# Fitting a nanobody to acylphosphatase

This site on acylphosphatase poses a mixed chemical problem. A helix presents tyrosine and histidine rings, while nearby loops and strands offer glycine backbone, amides and patches of hydrocarbon. A binder must cover the nonpolar surfaces without stranding the polar groups among them.

Target sequence: MEKQCSKFIVSGHVQGVGFCYHTSHQGLKLGLTGYAKNLNNGDVEVVACGTPERLEELYLWLQEGPKTASVRQVRRLSSELEHDYQGFEIL

Starting nanobody (VHH): QLQLVESGGGLVQAGGSLRLSCTASGSFDPGGWFRQGPGKEREFVAVISYNGDWTYYVDSVKGRFTISRDNAKNTLYLQMNSLKSEDTAVYYCAAQVYDDGEYLTYWGKGTRVTVSS

Computed backbone of the complex, before any changes:
Amino acid sequence: MEKQCSKFIVSGHVQGVGFCYHTSHQGLKLGLTGYAKNLNNGDVEVVACGTPERLEELYLWLQEGPKTASVRQVRRLSSELEHDYQGFEIL
Amino acid sequence: QLQLVESGGGLVQAGGSLRLSCTASGSFDPGGWFRQGPGKEREFVAVISYNGDWTYYVDSVKGRFTISRDNAKNTLYLQMNSLKSEDTAVYYCAAQVYDDGEYLTYWGKGTRVTVSS
Repeated sequence: MEKQCSKFIVSGHVQGVGFCYHTSHQGLKLGLTGYAKNLNNGDVEVVACGTPERLEELYLWLQEGPKTASVRQVRRLSSELEHDYQGFEIL
Repeated sequence: QLQLVESGGGLVQAGGSLRLSCTASGSFDPGGWFRQGPGKEREFVAVISYNGDWTYYVDSVKGRFTISRDNAKNTLYLQMNSLKSEDTAVYYCAAQVYDDGEYLTYWGKGTRVTVSS
């Protein structure tokens, strides 16, 4: 019921391997909105908004990611984001 | 700044085919397609690596759509067969470019595909 937002910082071999594209697909499939964005340090930033249950499903999926990526760590940050995203984009 | 220009959209009857192209001003890896149907959010369609050694498709287009690329022309293709009315959308290409330690995402302006019943 209550909408929340979470930010995930995904580390590993996660840029240039389709990770953002897969994450966009997974996020929309879960009914989440937000984005996936490559960061300058090699990480991917994922912001997702939706129910806590769906956010947990995305979090678990991010731990492995697609076969083309090698996820080392997913850090979950505070949910203080106050933005309504349309869809699940890549930036 | 990578520039992307989509083409090949149009009106087609259900069951028909179209081939979309996206020509870039430089090389990219990976490249893919998204689409936005009427009243819907933009959704992922397909993505391909530079060498074509991996691809990934949304389930609703598997077996009907084929992504490919011609790296000599910096061009990305989407062959769309057995088109359905639900494939009606503006199709966007999205490409990633590695530049000085950073992967950046660039988008085209889109090409409209209308599938009539």

All structures here are computed, and every verdict on binding is a prediction drawn from a modelled interface, not a measurement. Numbering is sequential along each chain and follows no antibody scheme. Residues belong to the binder unless marked as the target's. Each step mutates the parent, meaning the best design so far.

## Aromatic contacts with the helix and loops

W54 rests against target V17, G18 and T68. If the parent acquires W54M, which way does predicted binding move?

Sharply downward. The variant has no reliable pose from which to read new contacts. A flexible methionine probably cannot replace the broad, rigid indole against these loops.

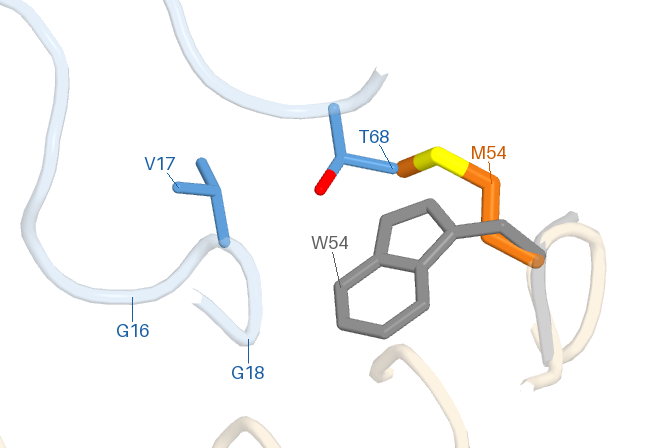
W54M is overlaid on the parent's pose near target V17, G18 and T68, with the old side chain gray, the new one orange and target residues blue. Each close-up shows one of several predicted models, with close polar atoms joined by dashes; a bond that most other predictions lack is treated as absent in the text.

Y56 touches target H22 and H25 and hydrogen-bonds to the latter. What is the likely effect of Y56S?

A large predicted loss in binding, with no dependable placement on the target. Serine keeps a hydroxyl but presumably lacks the reach and ring surface to meet the helix.

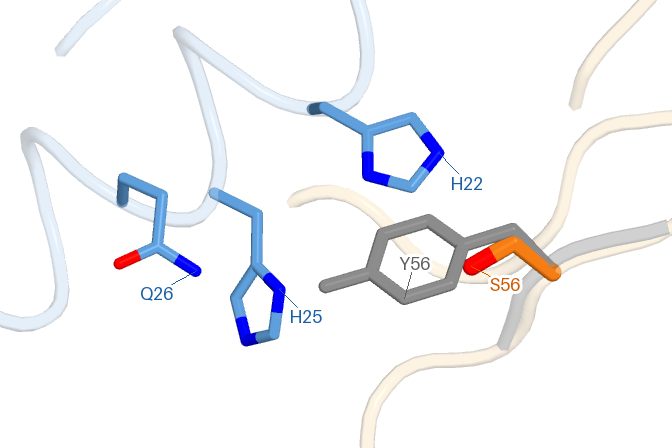
Y56S is overlaid on the parent's pose beside target H22, H25 and Q26.

Does W54S, which removes the ring covering target V17, G18 and T68, reduce affinity?

Yes, predicted affinity falls steeply, and the pose is uncertain. Small, polar serine would likely leave this patch uncovered.

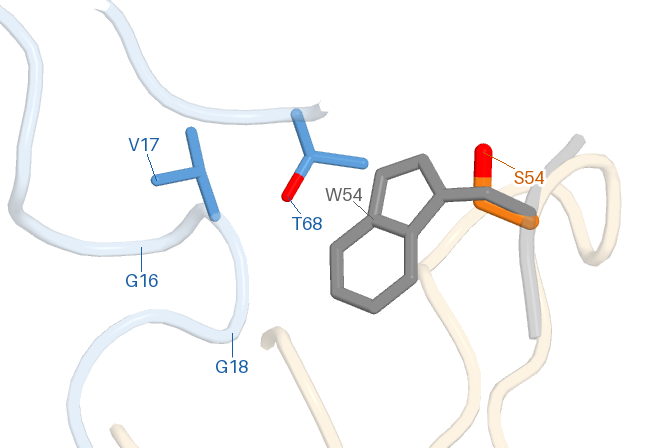
W54S is shown in the parent's pose with target V17, G18 and T68.

## The binder's CDR3 loop

Y103 lies against target Q15, G16 and N38. Where would binding go with Y103F?

Far down, the prediction says, and no trustworthy complex emerges. Only the hydroxyl is removed, so it may matter in these polar surroundings, although the parent's contacts show no hydrogen bond that explains the loss.

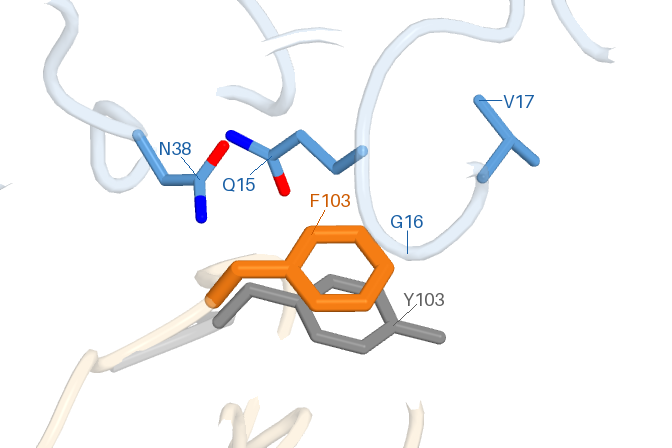
Y103F is overlaid on the parent's pose near target Q15, G16 and N38.

D99 makes no lasting contact with the target. What is D99Y likely to do?

It brings a predicted gain in binding and joins the parent. Y99 has no steady target contact either, and T105 stops packing against target L91. The contacts do not explain the gain; removing a charge or altering the loop's shape might contribute.

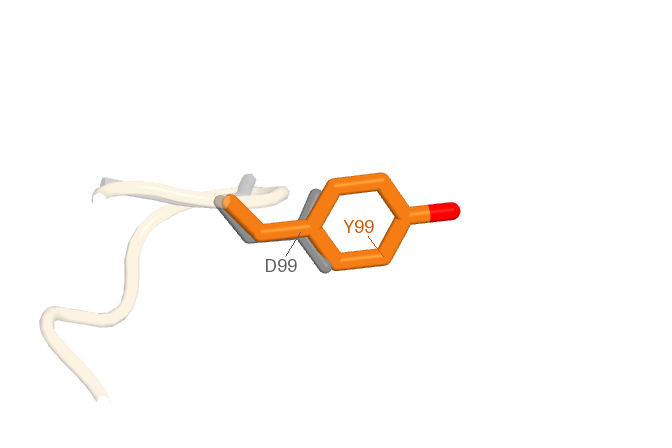
D99Y is shown with no target residue close enough to draw.

Does Y103I, replacing the ring beside target Q15, G16 and N38, weaken the new parent's binding?

Yes, modelled binding is much weaker, with no settled pose. Branched isoleucine offers neither a flat face nor a polar tip, both of which may suit this patch.

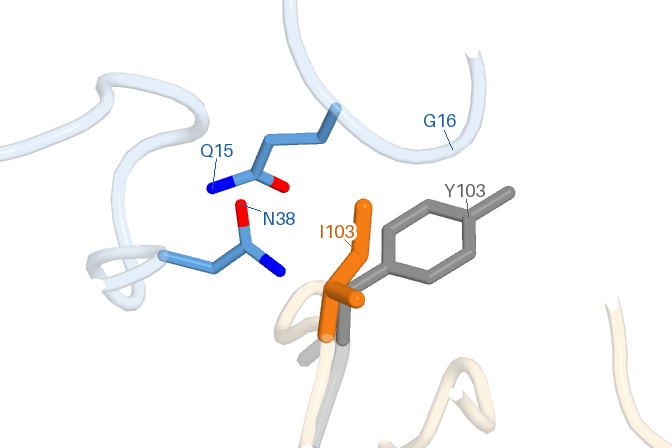
Y103I is shown in the parent's pose with target Q15, G16 and N38.

## Around target Y21 and the neighboring loops

P30 nestles against target G16 and Y21. If the parent takes on P30L, which way does binding shift?

Strongly downward, by prediction, and the new contacts cannot be assigned. Leucine is also nonpolar, but it lacks the compact ring that may hold this backbone in shape.

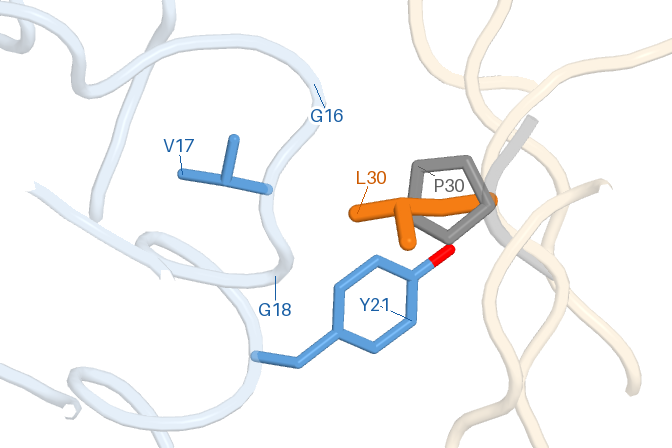
P30L is overlaid on the parent's pose near target G16 and Y21.

G32 only grazes target Y21. What should be expected of G32T?

A large loss in computed binding, without a credible pose. Threonine's branched side chain may crowd the target ring or distort the binder's backbone.

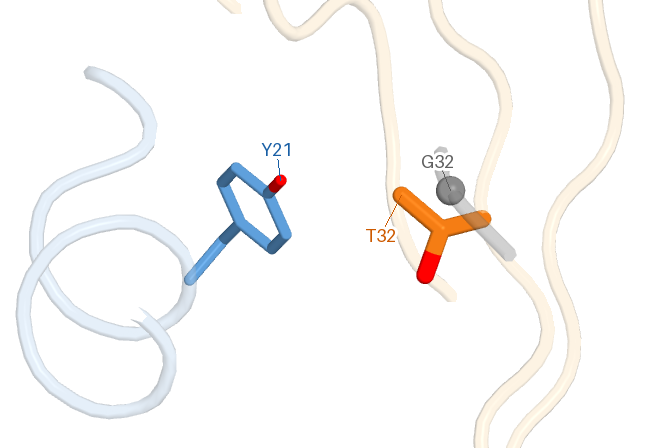
G32T is shown beside target Y21.

Q96 also leans on target Y21. Does Q96L lower affinity?

Yes, predicted affinity drops greatly, and the binder's placement is unresolved. Leucine is similar in size but cannot hydrogen-bond, which suggests that the amide matters here.

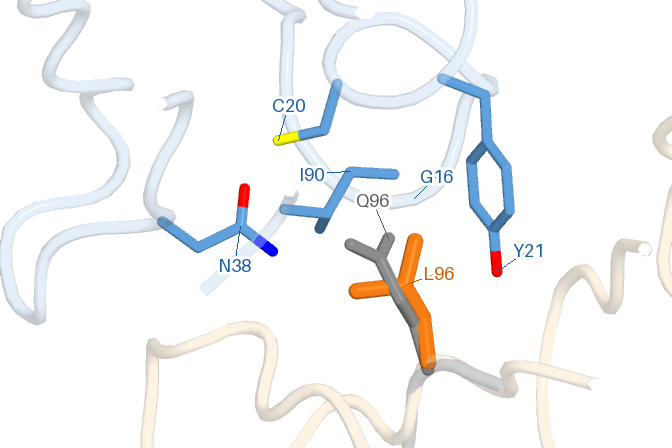
Q96L is overlaid on the parent's pose among target C20, Y21, N38 and I90.

Suppose Y103W enlarges the ring that meets target Q15, G16 and N38. Which direction does binding take?

A steep decline is predicted, with no reliable pose. Aromatic character alone seems insufficient: the indole may be too bulky, and it lacks tyrosine's hydroxyl.

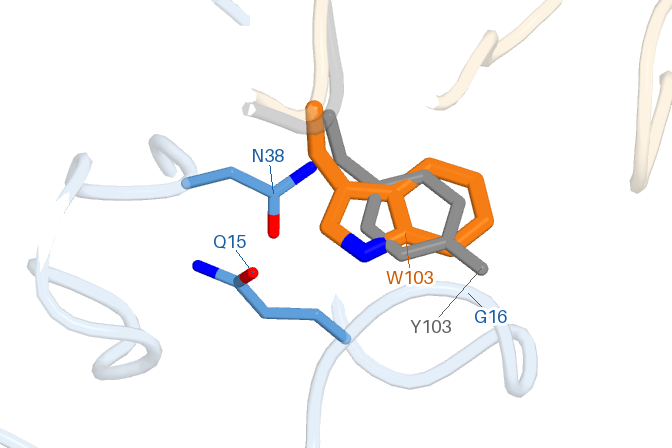
Y103W is shown with target Q15, G16 and N38.

G31 makes only glancing contact with target Y21. What is the likely effect of G31V?

Much weaker predicted binding, with no well-defined complex. Valine may need room that is unavailable, or may resist a backbone bend that glycine allows.

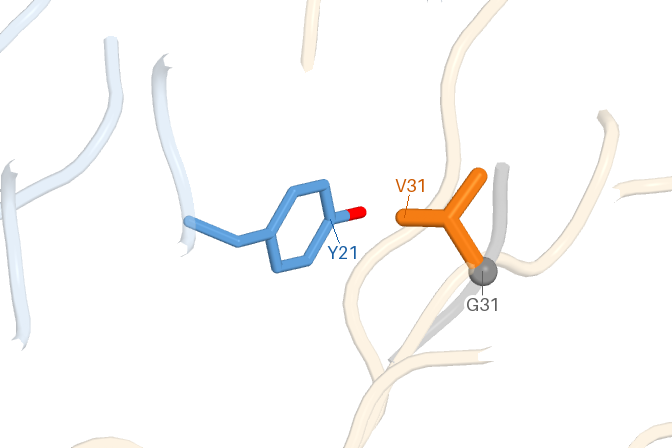
G31V is shown in the parent's pose beside target Y21.

G101 just brushes target N40. Does G101D cost affinity?

Yes, a great deal in the prediction, and the pose is in doubt. So faint a contact explains little, but aspartate could strain the loop or put charge in an unfavorable place.

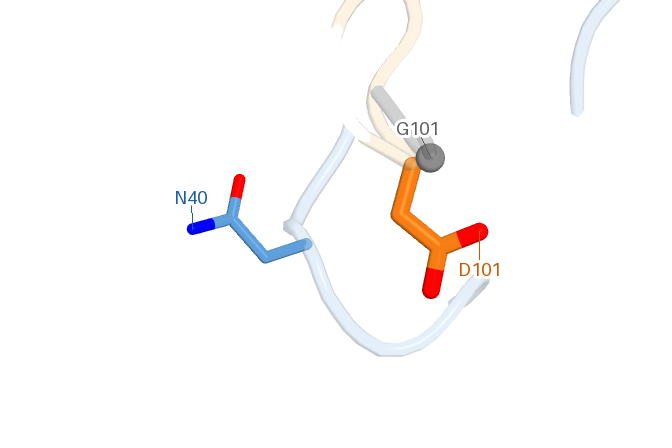
G101D is overlaid on the parent's pose beside target N40.

If P30S replaces the proline lying against target G16 and Y21, where does binding head?

Far lower, as modelled, with no secure placement. Since both leucine and serine fare poorly, proline's particular shape and rigidity probably matter more than size alone.

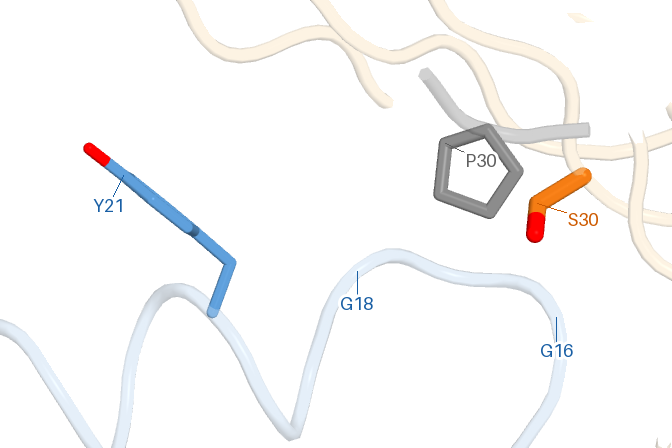
P30S is shown with target G16, G18 and Y21.

## The CDR3 base and the loop-facing rings

V97, next to Q96, has no steady contact with the target. What is V97A likely to do?

It gives a large predicted gain in binding and is carried forward with D99Y. A97 makes no steady contact itself, but T105 regains its packing against target L91 and adds a backbone-to-backbone hydrogen bond with it. Meanwhile E41 loses touch with target Q86, and Y56 loses both its packing and its hydrogen bond with target H25. The smaller side chain may let CDR3 settle more closely against the target's C-terminus.

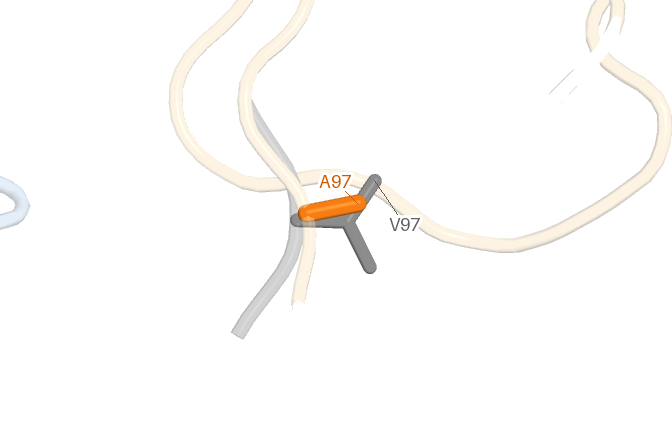
V97A is shown with no target residue near enough to draw.

W54 still covers target V17, G18 and T68 in this parent. Does W54K reduce affinity?

Yes, computed affinity falls sharply, and no convincing pose remains. Lysine probably gives up the flat packing surface while bringing a charge to an uncharged patch.

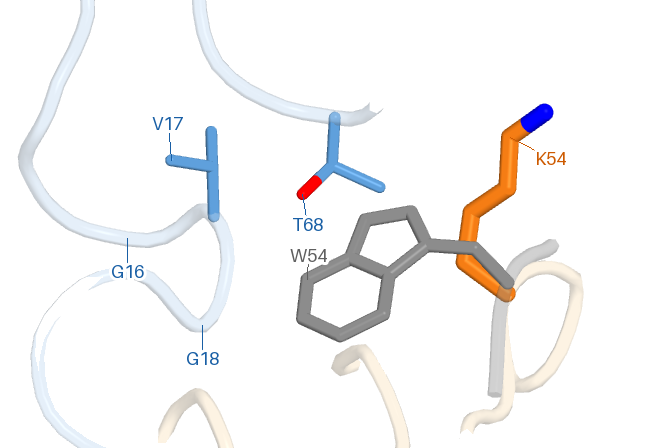
W54K is overlaid on the parent's pose near target V17, G18 and T68.

Which way would binding move if Y103A trimmed the side chain touching target Q15, G16 and N38?

Steeply down, according to the prediction, leaving the new contacts uncertain. A methyl group presumably cannot span the space that tyrosine fills.

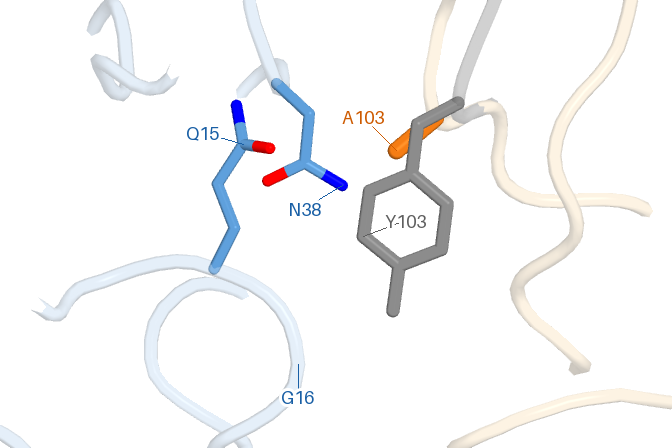
Y103A is shown in the parent's pose with target Q15, G16 and N38.

## The interface as a whole

The best design in the series carries D99Y+V97A and is predicted to bind far better than the start.

Its sequence: QLQLVESGGGLVQAGGSLRLSCTASGSFDPGGWFRQGPGKEREFVAVISYNGDWTYYVDSVKGRFTISRDNAKNTLYLQMNSLKSEDTAVYYCAAQAYYDGEYLTYWGKGTRVTVSS

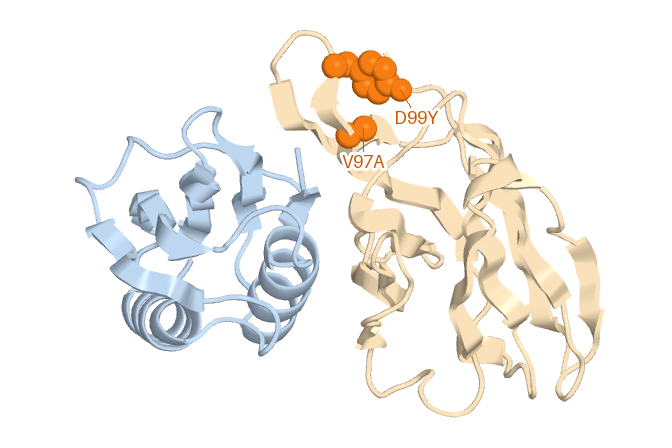
The whole complex shows the target in pale blue and the binder in pale orange, with A97 and Y99 as orange spheres.

The predictions favor a binder that surrounds target Y21 with P30, F34, F44, V47 and Q96, and hydrogen-bonds to it through the backbone of A94. Rigid proline is preferred at 30, as is glutamine at 96, whose hydrogen bond to target N38 appears in the best design. At the target's C-terminus, T105 and W107 pack and hydrogen-bond along target I90 and L91, while R42 forms a salt bridge with target E89, though no step tests these binder positions.

Against the target's loops, the predictions favor tryptophan's broad ring at 54 and tyrosine, hydroxyl included, at 103. Tyrosine is also preferred to serine at 56, where it retains contact with target H22. Away from direct contact, they favor small alanine at 97 and tyrosine over aspartate at 99.

The predictions argue against trading away the contacting aromatic rings, replacing P30, making position 96 nonpolar, or putting branched or charged side chains in place of G31, G32 and G101.